# Minibinder variants against a DUF2971 domain-containing protein

Target, a bacterial DUF2971 domain-containing protein: MNTPKFLFHYYERDNGPFRNITEHGLEKAESIQGQISKGFNSKRPDNYMDLRFSLEKRIKKQFISKGGKPNRDDPFYFTLGECDWAKSWYENPGVIKIPLTDFRSDHISFTYPDSMVSFQFYDQPKLATYRKNCNGQVFLLSEISDLINVYGLPTEEKSQTHESLKFDKYIEAQVWDHEIINEYKKQSKPNR

Starting binder: MSSFQEAAFIQLALKELYDFLAELYKNPEVSEEEKKEAKKAMKAVRKIFRALFGEGDGPLGSS

Co-folded model of the target and the binder:
Amino acid sequence: MNTPKFLFHYYERDNGPFRNITEHGLEKAESIQGQISKGFNSKRPDNYMDLRFSLEKRIKKQFISKGGKPNRDDPFYFTLGECDWAKSWYENPGVIKIPLTDFRSDHISFTYPDSMVSFQFYDQPKLATYRKNCNGQVFLLSEISDLINVYGLPTEEKSQTHESLKFDKYIEAQVWDHEIINEYKKQSKPNR
Amino acid sequence: MSSFQEAAFIQLALKELYDFLAELYKNPEVSEEEKKEAKKAMKAVRKIFRALFGEGDGPLGSS
């Protein structure tokens, strides 16, 4: 199957789309995290926000080295193609669907699978999500068709290889510019 | 294992648990009572995930 032509963003409708906790900086993100932890028994790993910022910096650095031109410190996250598994995580899901052709190719990076699995478990060969040639790597738009031909599209059961990992749920796109995002946010406002 | 890897491992484990519960919920050989328990557990996993790793976005690199 060829590369899907759309990126999908799923969100909790009551909270609105494109809520990126890192967009306001580390200090504010830690404050928001602290308020959530108080409400849930304070069992949050101490350095999770540091992990998030470190992960995003590592992806951004590799993207730049491959010719990417990010305009933001933190990206917006999408699935490449529909992903019902990702959608199911939201109680009242909203969906924003954007054609790939609306983006500049030097504003968008990809990871196989999602960025957490790819970049945090690249050296964990015993994990069910391990994939030597995908983990820890950023892919450009020009590269994802070949990647799908070799490893399959995770969101399609028939396109997965026999050794496809059961937790490879989607190819993640990271969008490092807000211009197109803001356009679609305006169009998603509810009717009065 | 670094503390970064510990936090990431917990996130992965919650995602794996969620996937297991979702498959139980879809399985036609599972009783309706067990499906109700699976659905409740899935809601609990989502709440734990949000409390530990951020509000609202689930697996999409949530913030």
């Amino acid at each position: 199957m060829n590369t899907p032509k759309f990126l999908f963003h799923y969100y909790e409708r009551d909270n609105g789309p494109f809520r990126n906790i890192t967009e306001h900086g580390l200090e504010k993100a830690e404050s928001i995290q602290g308020q959530i932890s108080k409400g849930f028994n304070s069992k949050r790993p101490d350095n999770y926000m540091d992990l998030r910022f470190s992960l995003e910096k590592r992806i951004k650095k590799q993207f730049i080295s491959k010719g990417g031109k990010p305009n933001r410190d933190d990206p917006f996250y999408f699935t490449l193609g529909e992903c019902d598994w990702a959608k199911s995580w939201y109680e009242n899901p909203g969906v924003i669907k954007i054609p790939l052709t609306d983006f500049r190719s030097d504003h968008i990076s990809f990871t196989y699978p999602d960025s957490m699995v790819s970049f945090q478990f690249y050296d964990q060969p015993k994990l069910a999500t391990y994939r030597k040639n995908c983990n820890g790597q950023v892919f450009l738009l020009s590269e994802i068709s070949d990647l799908i031909n070799v490893y399959g599209l995770p969101t399609e059961e028939k396109s997965q290889t026999h050794e496809s990992l059961k937790f490879d749920k989607y190819i993640e796109a990271q969008v490092w510019d807000h211009e197109i995002i803001n356009e679609y946010k305006k169009q998603s406002k509810p009717n009065r | 294992m670094s503390s970064f890897q510990e936090a990431a491992f917990i996130q992965l484990a919650l995602k794996e648990l969620y996937d297991f519960l979702a498959e139980l919920y879809k399985n036609p050989e599972v009783s309706e009572e067990e499906k109700k328990e699976a659905k409740k557990a899935m809601k609990a996993v989502r709440k734990i995930f949000r409390a530990l790793f951020g509000e609202g976005d689930g697996p999409l690199g949530s913030s």

All structures and effects described here come from computational prediction, not measurement.

## The start of helix 1 and the C-terminal loop

The first design carries Phe4Glu in binder helix 1. The starting binder cannot be placed reliably, so Phe4 has no assignable contacts. With this mutation, the predicted complex is far tighter, and Glu4 is carried forward. It rests against target Asp50 and Leu51 despite sharing the charge of Asp50, so the benefit may reflect polarity more than charge pairing.

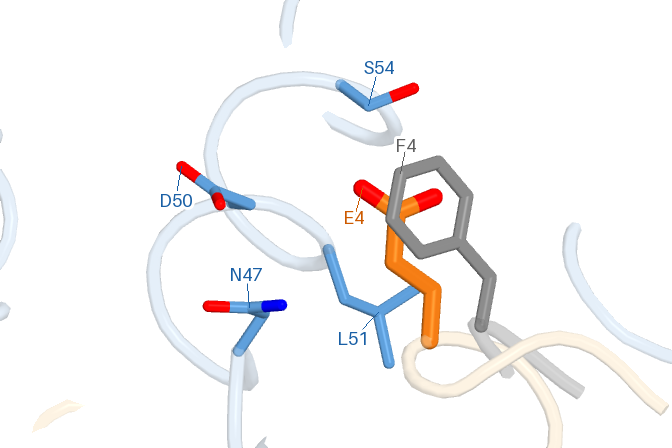
Phe4Glu, with the old side chain gray, the new one orange, and target Asn47, Asp50, Leu51 and Ser54 blue. In every panel, a dashed line is a polar contact in that particular model; a bond that most other predictions lack is treated as absent in the text.

Glu55Tyr+Leu60Tyr alters the binder loop. Glu55 grazes target Arg19 and Ile21, while Leu60 lies against target Trp85, Ala86 and Trp89 and makes a backbone hydrogen bond to Tyr90. The pair renders the modelled binder far less sticky, with no dependable pose. Tyrosine may fit the leucine's site poorly, but neither mutation is tested alone.

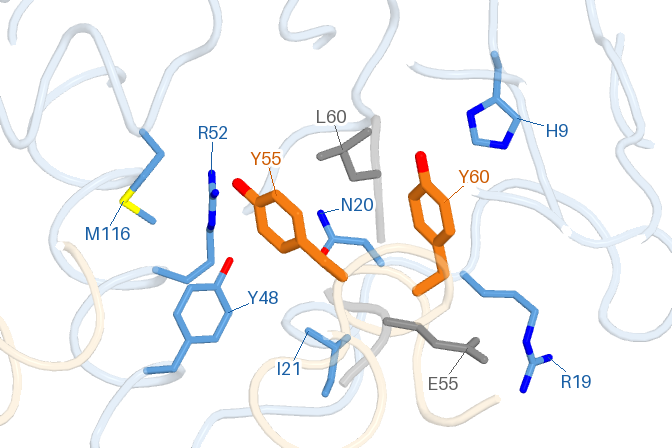
Glu55Tyr+Leu60Tyr laid onto the earlier pose, near target Arg19, Ile21, Tyr48 and Arg52.

Asp57Ala removes a loop carboxylate that forms a salt bridge with target Arg52. Relative to the best design so far, it probably binds far worse. No reliable pose emerges, suggesting that the bridge helps hold the loop in this particular sequence.

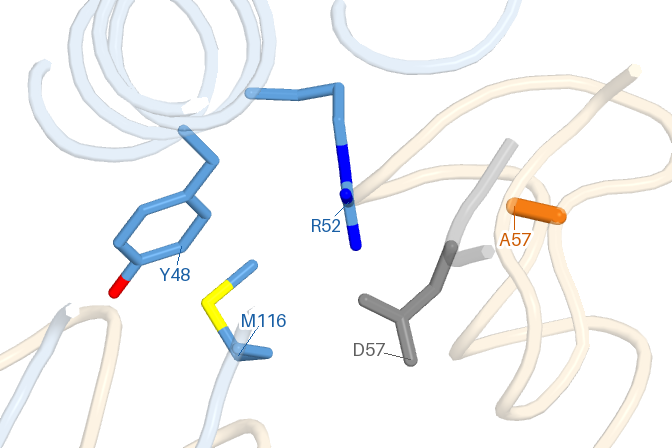
Asp57Ala with target Tyr48, Arg52 and Met116.

Ser62Asp changes a loop residue with a backbone hydrogen bond to target Tyr90. The variant's predicted affinity sinks far below that of the best design so far. Asp62 meets target Arg52, and the binder shifts, losing hydrogen bonds to target Gln120, Ser88 and Trp89. The new charge may draw the loop out of place.

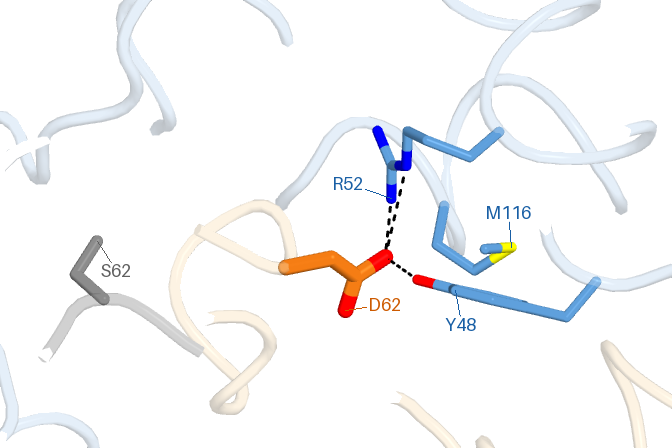
Ser62Asp near target Tyr48, Arg52 and Met116, with the old binder laid onto the new pose.

## The two helices and the adjoining loop

Gln11Val replaces a helix 1 residue lying against target Met116. The computed complex is much weaker. Val11 still touches Met116, but the pose moves and hydrogen bonds to target Asn47, Gln120 and Ser88 disappear. A β-branched side chain may sit less well in this helix.

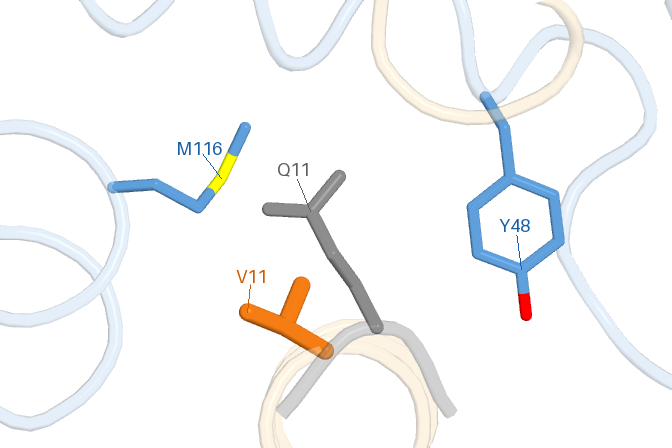
Gln11Val with target Tyr48 and Met116.

In Ala51Glu+Gly56Asn, the original helix 2 alanine has no consistent partner, and the loop glycine brushes target Ile21, Tyr48 and Arg52. The pair is predicted to make the binder less sticky. Glu51 just reaches target Ile32, while Asn56 contacts target Ile21 and hydrogen-bonds to Arg52 and Glu56. Lost hydrogen bonds to target Asn47 and Ser88 may outweigh these additions, though neither mutation can be singled out.

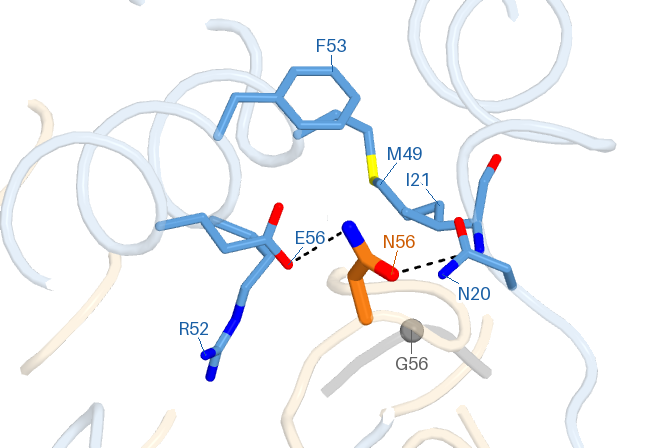
Gly56Asn with target Ile21, Arg52 and Glu56.

Phe53Trp enlarges a helix 2 ring that rests on target Tyr48. It probably binds much worse than the best design so far. The binder has no well-defined placement, perhaps because the indole is too bulky for this site.

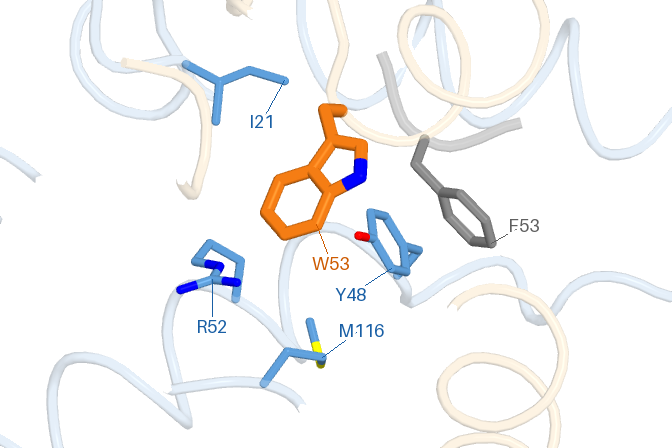
Phe53Trp with target Ile21, Tyr48, Arg52 and Met116.

Tyr18Ile replaces a helix 1 tyrosine that lies against target Trp85 and Trp89 and hydrogen-bonds to Ser88. Expected affinity falls steeply, and the pose becomes uncertain. Isoleucine has neither the ring nor the hydroxyl that seem to suit this patch.

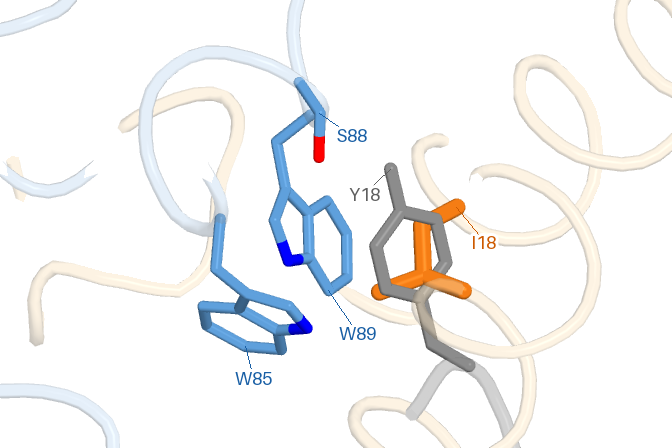
Tyr18Ile with target Trp85, Ser88 and Trp89.

Glu23Trp changes a helix 1 residue in glancing contact with target Lys169. When it is introduced, the modelled complex is tighter, and Trp23 joins Glu4 in the best design so far. The tryptophan finds no lasting partner, but binder Leu12 and Arg50 now touch target Phe167 and Tyr90, respectively, and binder Lys26 forms a salt bridge with target Glu156. The effect appears to be indirect.

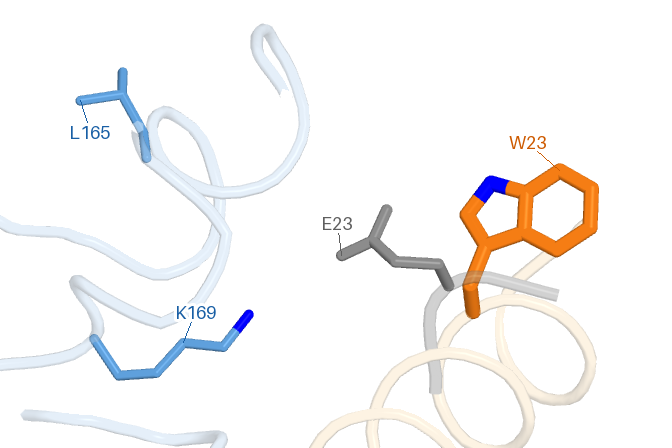
Glu23Trp with target Leu165 and Lys169.

Ala22Phe enlarges a helix 1 residue that has no regular target contact. It leaves the modelled binder about as sticky as before, and the best design so far is unchanged. Phe22 settles against target Asp84, Trp85 and Ser88, but the pose shifts and salt bridges to target Glu156 and Arg52 break. Gains and losses plausibly cancel.

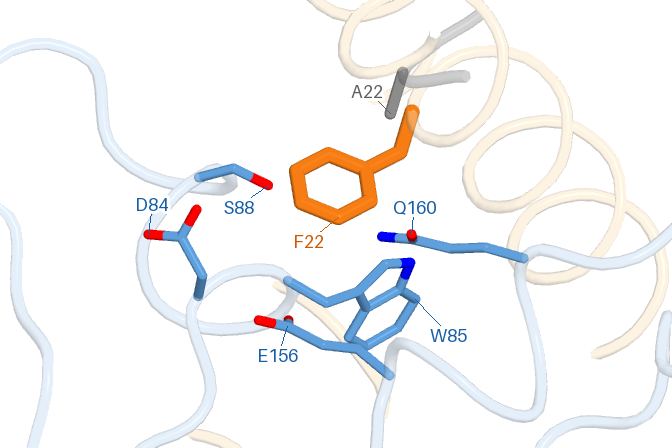
Ala22Phe with target Asp84, Trp85, Ser88 and Glu156.

## Loop glycines and helix 1 carboxylates

Gly61Ala adds a methyl group where the binder loop skims target Tyr90. Relative to the best design so far, it probably binds far worse. Ala61 meets target Tyr77 in a shifted pose that lacks the salt bridge to target Arg52. The loop may depend on glycine's backbone freedom.

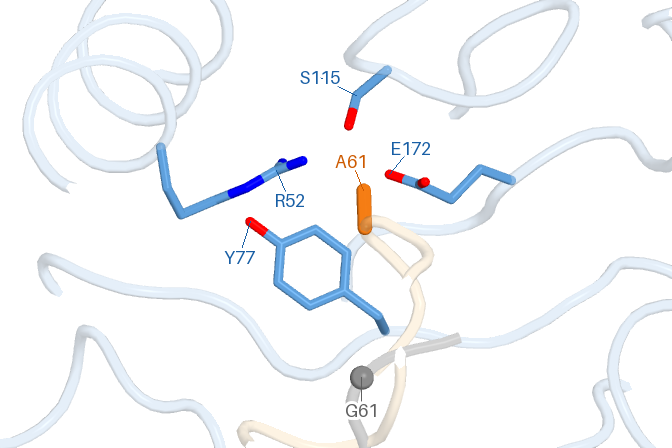
Gly61Ala near target Arg52, Tyr77 and Glu172, with the old binder laid onto the new pose.

Glu4Ile replaces the helix 1 glutamate resting on target Leu51. Predicted affinity drops sharply. Ile4 keeps that contact, but binder Arg46 and Arg50 lose their hydrogen bonds to the backbone of target Trp89. Local contacts do not explain this, although the result with Phe4 also suggests that hydrophobic residues suit the position poorly.

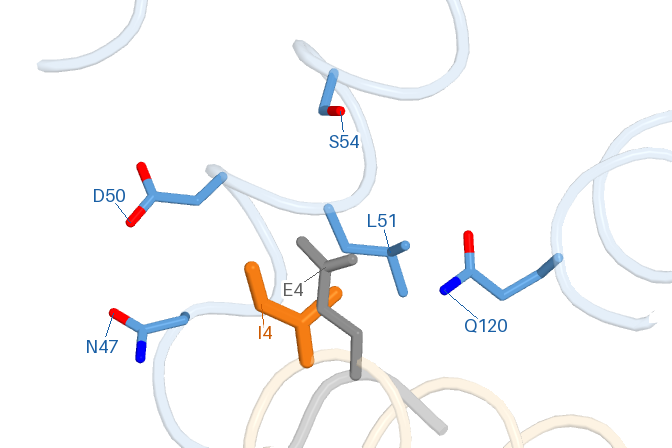
Glu4Ile with target Asp50, Leu51 and Gln120.

Gly58Leu alters a loop residue that lightly contacts target Arg52, Tyr77 and Glu172. The computed complex is far weaker. Leu58 lies against target Tyr90, the pose moves, and binder Pro59 leaves target Thr79 while binder Arg50 leaves Tyr90. The added bulk probably forces the loop to rearrange.

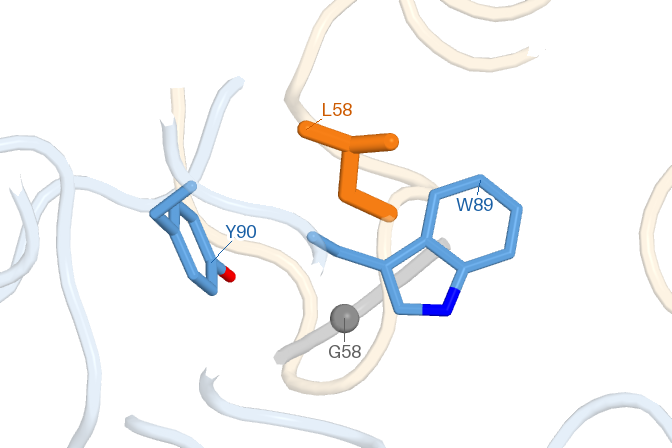
Gly58Leu near target Trp89 and Tyr90, with the old binder laid onto the new pose.

Asp19Tyr removes a helix 1 carboxylate that hydrogen-bonds to target Trp85 and pairs with Lys169, close to the like-charged target Glu156. It is expected to make the binder far less sticky. No trustworthy pose remains, suggesting that those polar bonds matter more than any relief from repulsion.

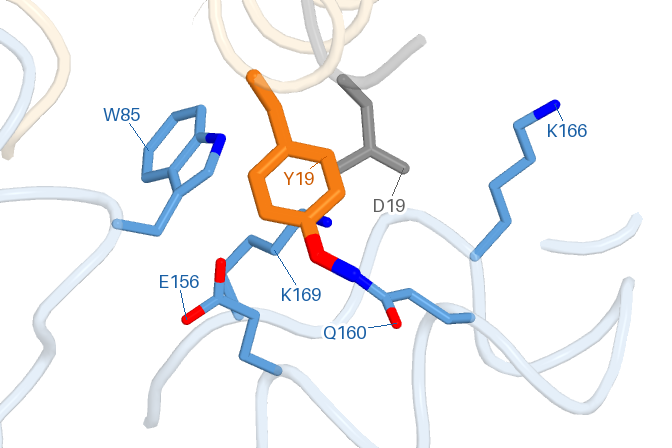
Asp19Tyr with target Trp85, Glu156 and Lys169.

## Helix and loop positions around the central contacts

Ala51Lys+Ser62Asp changes helix 2 and the loop. In the best design so far, Ala51 touches target Phe40 and Ser62 touches target Tyr90, with backbone hydrogen bonds to target Arg44 and Tyr90, respectively. The variant probably binds much worse. In its shifted pose, Lys51 has no stable partner and Asp62 meets target Tyr77. The result resembles that of Ser62Asp alone, but the lysine's share is unresolved.

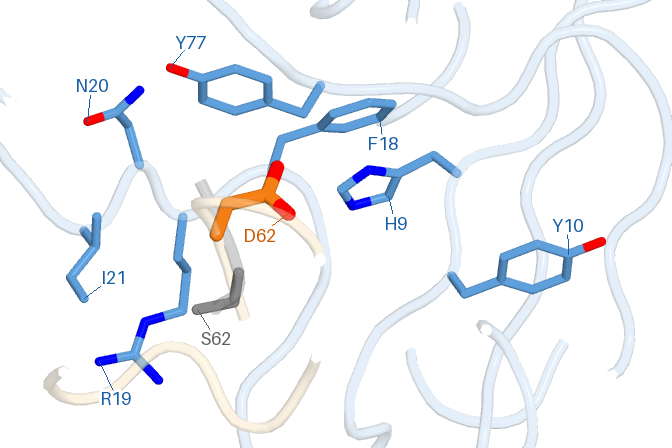
Ser62Asp with target Arg19, Ile21 and Tyr77.

Glu16Phe replaces a helix 1 residue lying against target Phe167. Modelled affinity sinks far below that of the best design so far. Phe16 touches both Thr129 and Phe167 of the target, but the hydrogen bond to target Gln120 and the salt bridge to Glu156 are lost. Accommodating the ring may unsettle contacts along the helix.

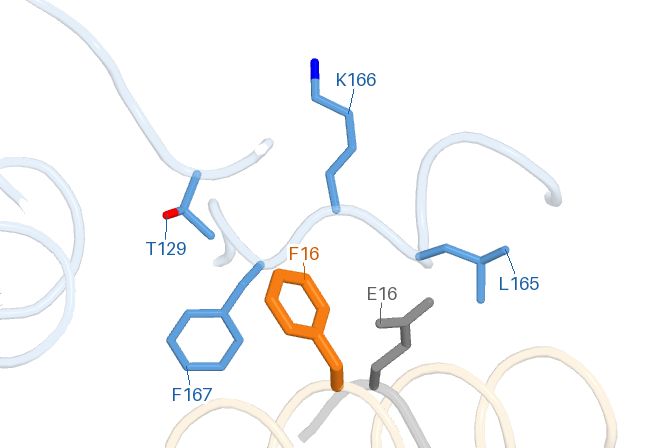
Glu16Phe with target Thr129 and Phe167.

Ala22Phe+Asp57Ala changes the helix 1 alanine that lacks a regular partner and the loop aspartate paired with target Arg52. When both are introduced, the predicted complex is tighter, and both are kept. Phe22 covers target Asp84, Trp85 and Ser88, while Ala57 makes no persistent contact. The pose shifts, pressing binder Asp19 against target Trp85 and Lys169 and binder Lys43 against target Glu91, at the cost of contacts with target Met116, Asp114 and Phe167. Alone, Ala22Phe is neutral, and Asp57Ala is strongly unfavorable in a binder lacking Trp23. The aspartate may become dispensable because the pose with Phe22 already gives up its salt bridge.

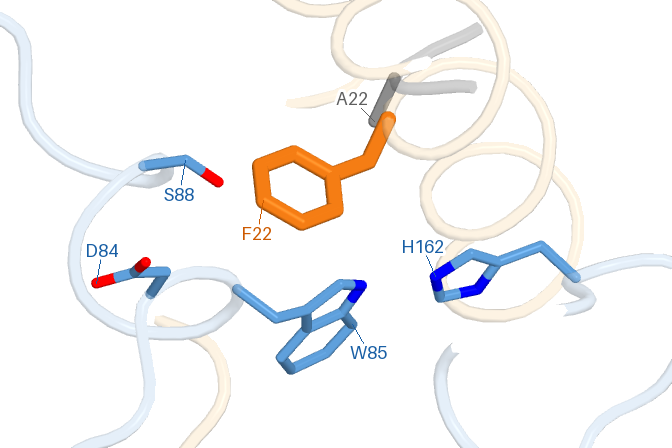
Ala22Phe with target Asp84, Trp85, Ser88 and His162.

## The whole interface

The best design overall carries Phe4Glu+Ala22Phe+Glu23Trp+Asp57Ala. Its interface is modelled with confidence, and it is predicted to bind far better than the starting binder.

Final sequence: MSSEQEAAFIQLALKELYDFLFWLYKNPEVSEEEKKEAKKAMKAVRKIFRALFGEGAGPLGSS

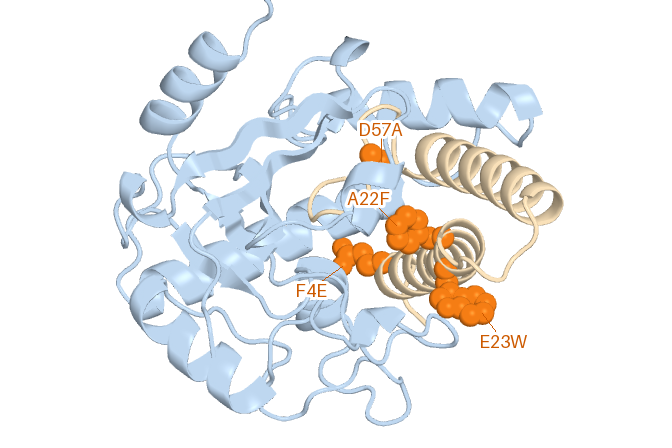
The final complex, with the target pale blue, the binder pale orange and the side chains that differ from the start as orange spheres.

The predictions favor a binder that surrounds target Trp85 and Trp89 with rings, here binder Tyr18, Phe22, Phe49 and Pro59. Polar bonds border this patch: binder Tyr18 reaches target Ser88, binder Asp19 pairs with target Lys169, and binder Arg46 and Arg50 bond to the target backbone. Elsewhere, binder Phe53 rests on target Tyr48, binder Leu60 lies along target Tyr77 to Thr79, and binder Trp23 now contacts target Gln160.

On the binder, the predictions also favor glutamate at positions 4 and 16, glutamine at 11, glycine at 58 and 61, and serine at 62. Alanine at 57 is favored only in the design that also has Phe22 and Trp23. They disfavor the hydrophobic or aromatic replacements tried at 4, 11, 16 and 19, loss of the tyrosine at 18, a larger ring at 53, added bulk at 58 or 61, and aspartate at 62.